# Shaping a minibinder for a PilZ domain-containing protein

The target is a PilZ domain-containing protein from Odoribacteraceae.

Target sequence: MFKCIAEGFKKRHLKKMVVKDERVLSFYNLDTAKKCIVFWVTDDVPVFSVNRVREALAKHMDVCLLAFIRQPKLNSEQIQDAIYLDSSGISYRGGFRDPRVQEVLNRKEGLLIDLSLKPDVWGDYIVESAKTSCKIGYSTGHDIDFDGVRDIDDFMDRLFKLLTKINTY

Starting binder sequence: MTEKIIDKVEDYLEKNDEPGLADDFYDAMDKIFAEDEEPDEEQLEALKKIFTSDEVRAMIRNPDKYL

Predicted complex (target, then binder):
């Protein structure tokens, strides 16, 4: 199947691609963050859990929801005001086709909160491509990584504890 | 089989340091498999360095076809 070969090649190529990191790292607290991107991969994180994270963060900052659709033909529940992309939205050169995704990933200020609890080649590429000055996540590849997170409630507890401790001189 | 084809493509593109070859190949793949557009002449030539003319024609005509 030509399409299967083409998709496999794109995935392998993007995994090998070095994303140039030109960001200036910054640290934020709940008062200074102003805005954040909440990122997840569909079917790995229930929509209920994403909404809980959004509701908690929205008390403090503007929240943008960004999701990767792993299985675009599966009838998955979607959040109406979230931005969704699948693998067809990423070119073989690694660019993003949707201008809304381009705008979100080019934001330099604020937080990116990666809710992914397990590796995903597409999700990892998207997070790497983001220009956000502080990336927080579960495993590896972020500016701040939480180890041993058991579930989303544990992640949120650690996240808010972190964001209340950061000094705002 | 699929892995062997992907390996062949990667090996060729890595070893051939021709200016613009990889970009033309990637653009052709995007047009055929993502944009449903016909590649231009330079993009077709990049595909043909790796695939036969018959394979390229088949990709364009029916990208969903099983090999």
């Amino acid at each position: 199947m030509f399409k299967c070969i083409a998709e496999g090649f794109k995935k392998r190529h993007l995994k090998k691609m070095v994303v140039k990191d030109e960001r200036v790292l910054s640290f934020y607290n709940l008062d200074t963050a102003k805005k954040c991107i909440v990122f997840w991969v569909t079917d790995d994180v229930p929509v209920f859990s994403v909404n809980r994270v959004r509701e908690a963060l929205a008390k403090h900052m503007d929240v943008c929801l960004l999701a990767f659709i792993r299985q675009p033909k599966l009838n998955s529940e979607q959040i109406q005001d979230a931005i969704y992309l699948d693998s067809s939205g990423i070119s073989y050169r690694g660019g993003f086709r949707d201008p809304r995704v381009q705008e979100v990933l080019n934001r330099k200020e604020g937080l990116l909160i990666d809710l992914s609890l397990k590796p995903d080649v597409w999700g990892d590429y998207i997070v790497e491509s983001a220009k956000t000055s502080c990336k927080i996540g579960y495993s590896t590849g972020h500016d701040i990584d939480f180890d041993g997170v058991r579930d989303i409630d544990d992640f949120m507890d650690r996240l808010f504890k972190l964001l209340t401790k950061i000094n705002t001189y | 089989m699929t892995e062997k084809i992907i390996d062949k493509v990667e090996d060729y593109l890595e070893k051939n340091d021709e200016p613009g070859l990889a970009d033309d190949f990637y653009d052709a793949m995007d047009k055929i498999f993502a944009e449903d557009e016909e590649p231009d002449e330079e993009q077709l030539e990049a595909l043909k360095k790796i695939f036969t003319s018959d394979e390229v024609r088949a990709m364009i005509r029916n990208p969903d076809k099983y090999l």

All structures and binding effects here are computed estimates, which only experiments could confirm.

## The helices and the tail

Q: With E3->K + E55->D, would the starting binder hold the target more firmly?

A: No, less firmly, by prediction. Both swaps are helical: one reverses a charge in helix 1, the other shortens an acid in helix 4. Neither design can be placed reliably on the target, so contacts offer no explanation. The starting design remains the current lead.

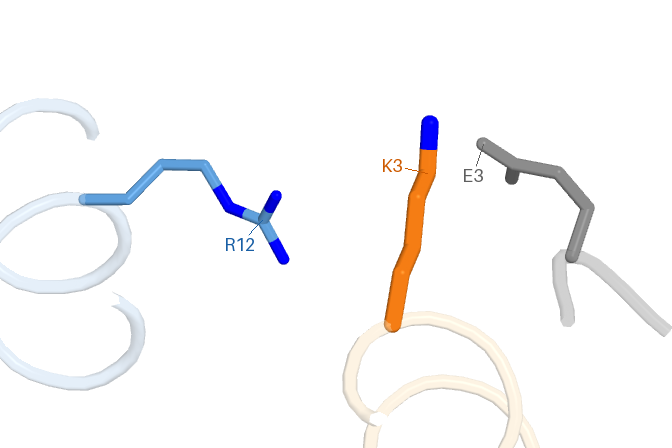
E3->K near target R12, with the old binder overlaid on the new pose, the old side chain gray, the new one orange and the target blue. These views use one predicted model apiece and draw its polar contacts as dashes; the description keeps to bonds found in a majority of the models.

Q: Consider T2->V + A34->D + L67->W. Does it raise, lower or preserve binding?

A: It raises predicted binding, and this candidate becomes the current lead. A defined pose emerges: binder V2 in helix 1 rests on target I5, while W67 in the tail covers target M1, F2 and I5. In helix 2, D34 lies against target S88 and forms salt bridges with target K10 and R97. Both hydrophobic contact and charge pairing plausibly help, but their shares cannot be separated.

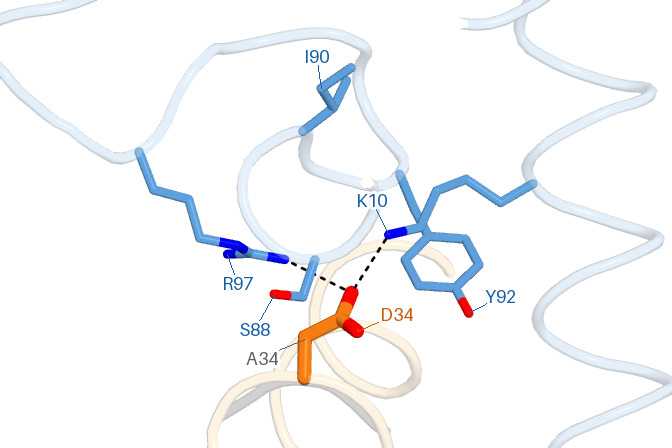
A34->D among target K10, S88, I90, Y92 and R97.

Q: Should I prioritize E14->I + Y66->Q when choosing binders to make?

A: There is no particular reason to; predicted binding is about unchanged, and the current lead stays. Binder position 14 gives up a faint contact with target K16, and Q66 only grazes target M1, where tyrosine packed. Binder D34 also comes near the like-charged target E7.

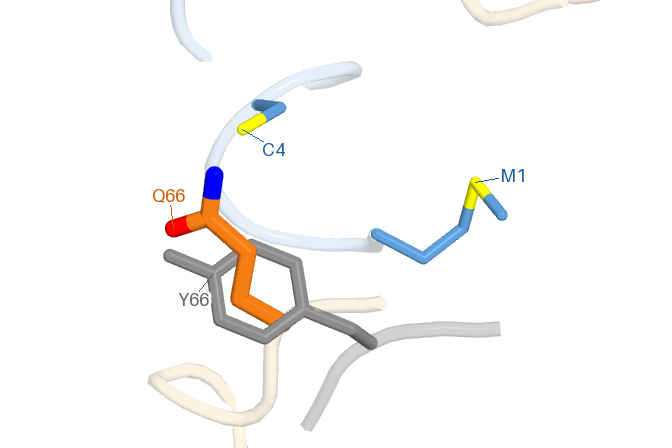
Y66->Q beside target M1 and C4.

## The aromatic residues of helix 2

Q: Does binding survive F33->Q intact?

A: No, it is predicted to weaken, so the swap is dropped. Binder F33 lies against target F2, K3 and A6, whereas glutamine hydrogen-bonds to target Y92. Binder Y26 gains a hydrogen bond to target H13 but leaves target R93, and binder A58 leaves target F2. The new polar bonds apparently cannot replace the lost packing.

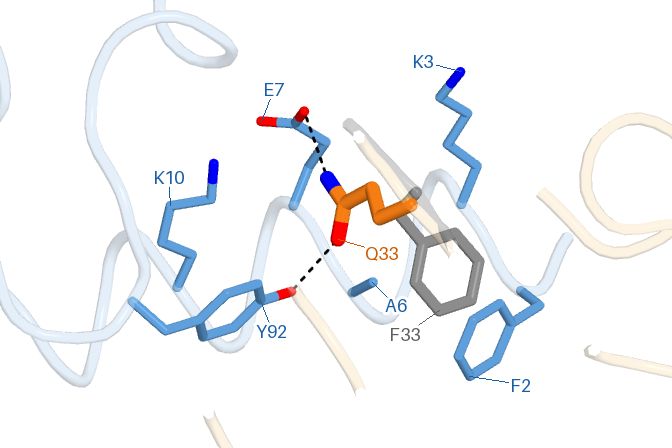
F33->Q among target F2, K3, A6, E7, K10 and Y92.

Q: Would F25->Y give a firmer hold?

A: No, the modelled hold is weaker, and F25 stays. Either ring meets target F9, and this candidate even adds the hydrogen bond from binder Y26 to target H13. The contacts don't explain the loss, though the hydroxyl may fit poorly in a snug, nonpolar spot.

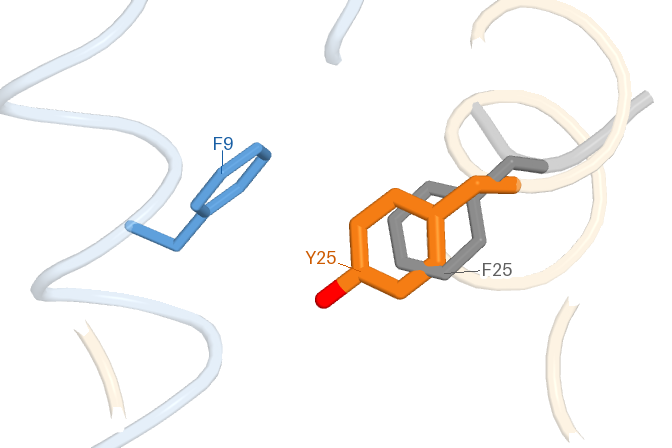
F25->Y beside target F9.

## Helix 1 and the C-terminal region

Q: Consider D64->A. Does binding rise, fall or hold?

A: It holds in the prediction, leaving the current lead in place. Binder D64, in the tail, only brushes target M1 and K3, and alanine still brushes K3. There seems little to lose in this pose.

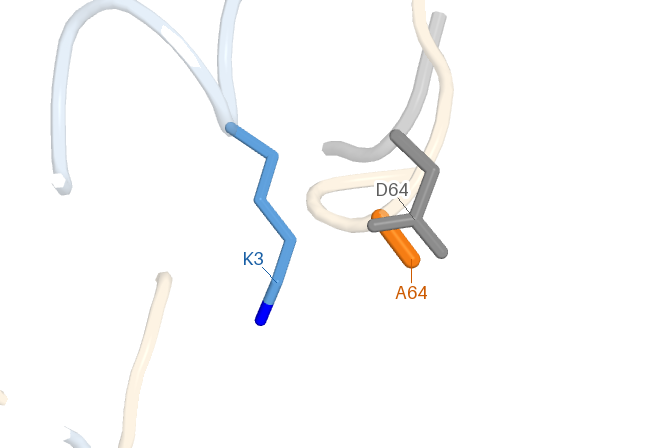
D64->A beside target K3.

Q: Does Y12->A deserve priority?

A: Yes, predicted binding rises, and this becomes the current lead. Neither residue at this helix 1 position keeps a steady contact with the target, so contacts don't account for the gain. Removing the large ring might change how the binder's helices settle.

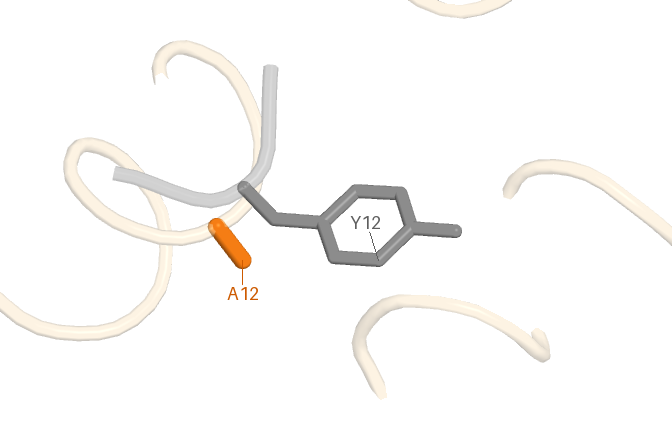
Y12->A, with no target residue near enough to draw.

Q: Does binding come through D7->N + A58->E + W67->L intact?

A: Yes, it is predicted to stay about level, and the swaps are not kept. Binder position 7 trades a salt bridge with target R12 for a hydrogen bond. Binder E58 still meets target F2, and L67 still meets target M1 and F2. Each keeps its partners, which may explain the tolerance.

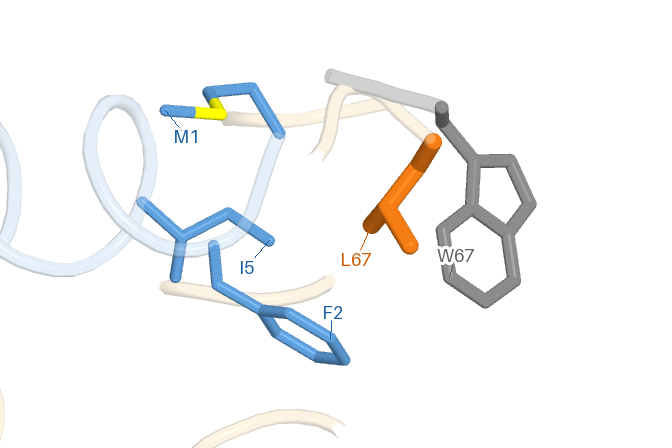
W67->L beside target M1, F2 and I5.

Q: Had the binder carried I5->A + V9->K + M59->F + D64->N, would it hold on more firmly?

A: No, far less firmly by prediction, and the candidate is discarded. In the current lead, binder I5, V9 and M59 rest on target I5, F9 and F2 respectively, and binder D64 now forms a salt bridge with target K3. After the swaps, no reliable pose remains. Putting a charged lysine against target F9 is a plausible cause, but any of the swaps could contribute.

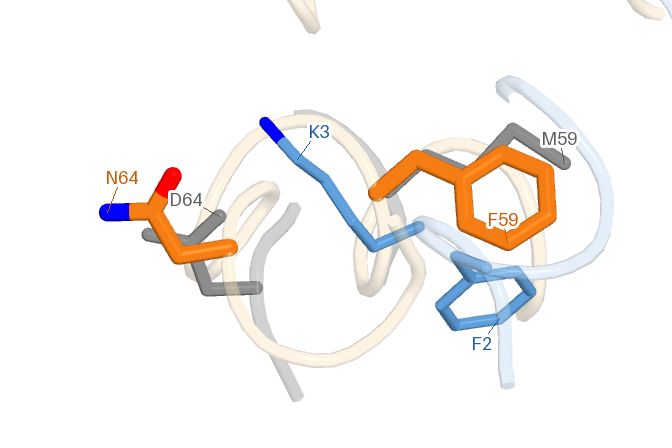
M59->F + D64->N near target F2 and K3, with the candidate overlaid on the earlier pose.

Q: Consider W67->L alone. Does it raise, lower or preserve binding?

A: It roughly preserves computed binding, and the current lead stands. Tryptophan covers target M1 and F2, while leucine only skims M1 and C4. A backbone hydrogen bond from binder P63 to target K3 also goes. The large terminal ring appears dispensable.

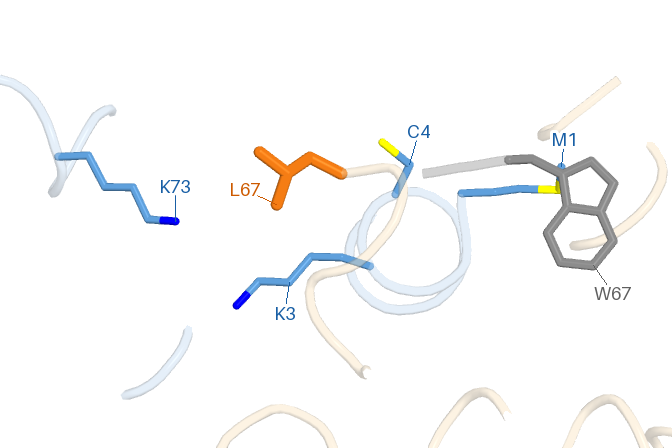
W67->L near target M1, K3, C4 and K73, with the old binder overlaid on the new pose.

Q: Should I move I5->R up the queue?

A: No particular reason; expected binding is much the same, so the swap is not kept. Arginine rests on target I5 as isoleucine does, probably through its hydrocarbon stem, and binder Y26 gains its hydrogen bond to target H13.

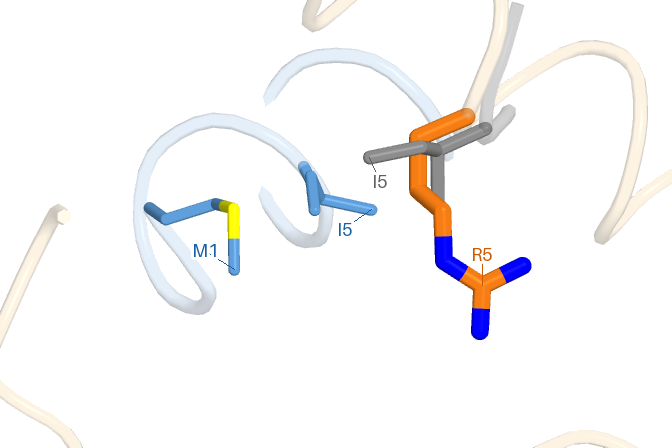
Binder I5->R beside target M1 and I5.

## Helix 2 and the loops

Q: Does binding survive F25->W intact?

A: No, it weakens in the model, and F25 stays. Tryptophan still meets target F9, so the contacts reveal no cause. Since tyrosine also does worse, the site may have room for little more than phenylalanine.

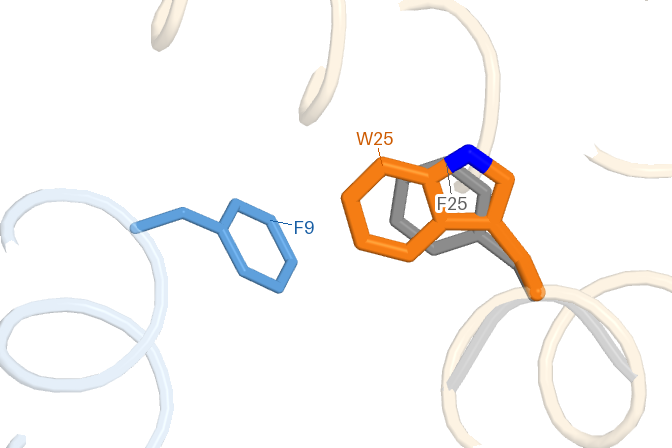
F25->W beside target F9.

Q: Would D17->K + A58->E + D64->E + W67->D tighten the hold?

A: Yes, the predicted hold is firmer, making this the current lead. Binder loop position 17 stays off the target, E58 keeps the contact with target F2, and E64 keeps the salt bridge with target K3. D67 exchanges tryptophan's packing for a backbone hydrogen bond with target M1.

Elsewhere, binder F51 and E55 reach target F2, and binder Y66 settles against target K3 as P63 loses its backbone bond there. This rearrangement may explain the gain, though no single swap can claim it.

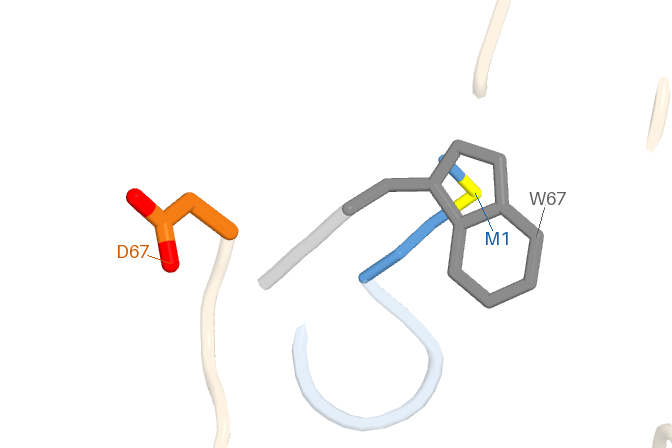
W67->D near target M1, with the old binder overlaid on the new pose.

Q: Consider D36->G. What happens to binding?

A: It is predicted to stay about the same, and D36 is retained. This binder loop position has no lasting target contact either way, which fits the neutral result.

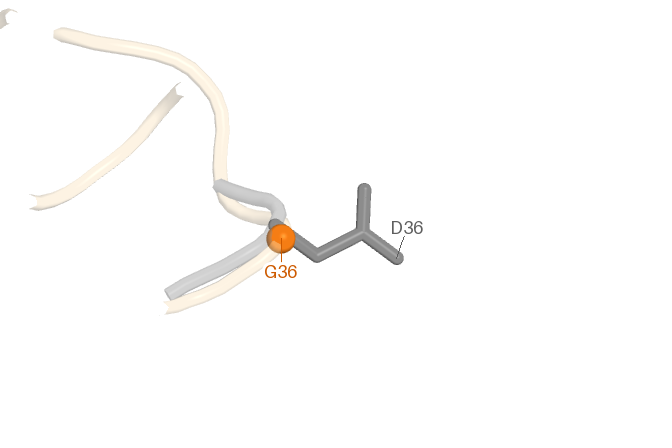
D36->G, with no target residue near enough to draw.

Q: Should I prioritize D30->F + E58->L?

A: No, set it aside; predicted binding falls sharply. Binder D30 nestles against target S91 and Y92, hydrogen-bonds to the Y92 backbone and pairs with target R97. Phenylalanine can make neither polar bond and retains only packing against Y92. L58 loses target F2, and binder E3, L13 and D23 lose contacts with target R12, F9 and R93 respectively. Removing D30 is a likely cause, but it is not tested alone.

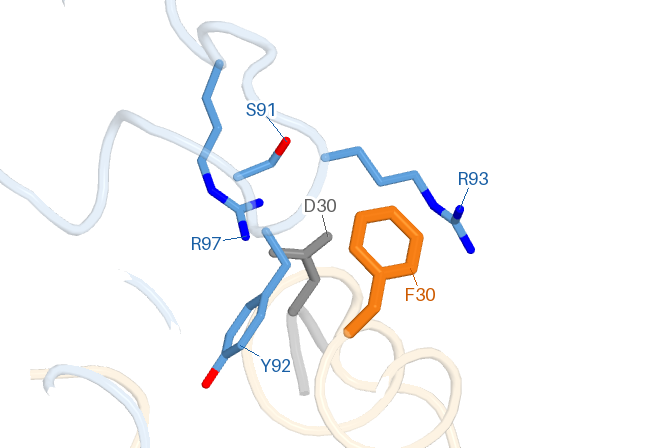
D30->F among target S91, Y92, R93 and R97.

Q: Does binding withstand L21->F + E35->L?

A: Yes, and it is predicted to improve, so both helix 2 swaps join the current lead. Position 21 has no steady target contact before or after. L35 still lies against target R97 but gives up the salt bridge. Binder D23 gains a backbone hydrogen bond to target R93, while binder F33 loses one to target K3. With binder D30 and D34 nearby, R97 may not need another acid, although F21 could equally be helping indirectly.

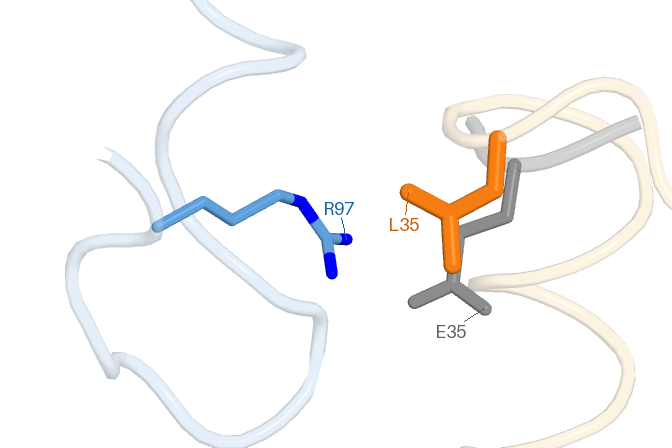
E35->L beside target R97.

## The middle of helix 1

Q: With V9->M, would the binder grip more firmly?

A: No, the computed grip is far weaker, and V9 stays. Valine touches target F9, while the longer methionine also reaches target I5. Meanwhile, binder D34 and E58 lose packing against target R97 and F2 respectively, and binder E64 loses its salt bridge with target K3. The extra length may push the rest of the interface out of position.

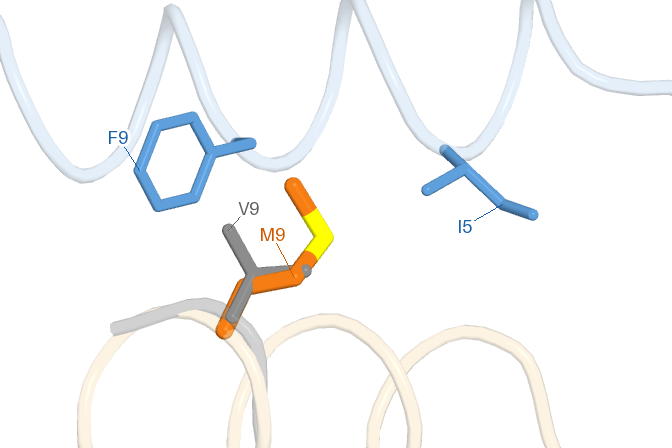
V9->M beside target I5 and F9.

## The whole interface

The best design overall is the candidate that adds L21->F + E35->L. It has a confidently modelled interface and far better predicted binding than the start, from which it differs by T2->V + Y12->A + D17->K + L21->F + A34->D + E35->L + A58->E + D64->E + L67->D.

Final sequence: MVEKIIDKVEDALEKNKEPGFADDFYDAMDKIFDLDEEPDEEQLEALKKIFTSDEVREMIRNPEKYD

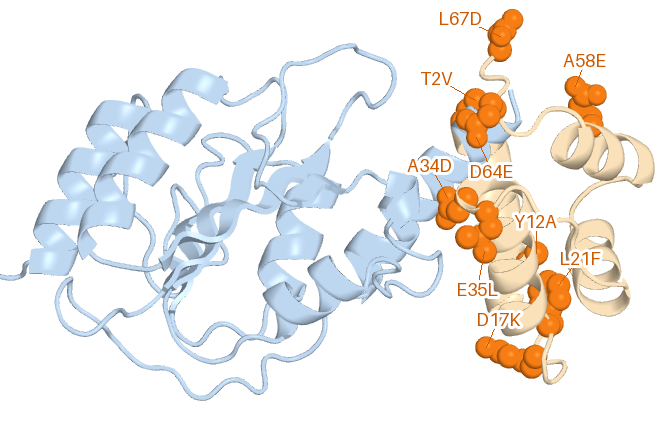
The final complex, with the target pale blue, the binder pale orange and side chains that differ from the start as orange spheres.

The predictions favor closely fitted nonpolar side chains along the target's N-terminal helix. Binder V2 and I6 meet target I5; binder V9, L13, F25 and Y26 gather around target F9; and binder F33, F51 and M59 meet target F2. Fit seems to matter more than bulk, with valine preferred at position 9 and phenylalanine at 25 and 33.

Around that core, they favor acids facing the target's basic residues. Binder E3, D7 and E10 pair with target R12, binder D23 and D27 with target R93, and binder D30 and D34 with target R97, with D34 also reaching target K10. The tail holds target M1 and K3 partly through its backbone and accepts varied side chains.

The modelled results argue against enlarging binder positions 9 or 25, making 33 polar and, less certainly, replacing the acid at 30 with a hydrophobic ring.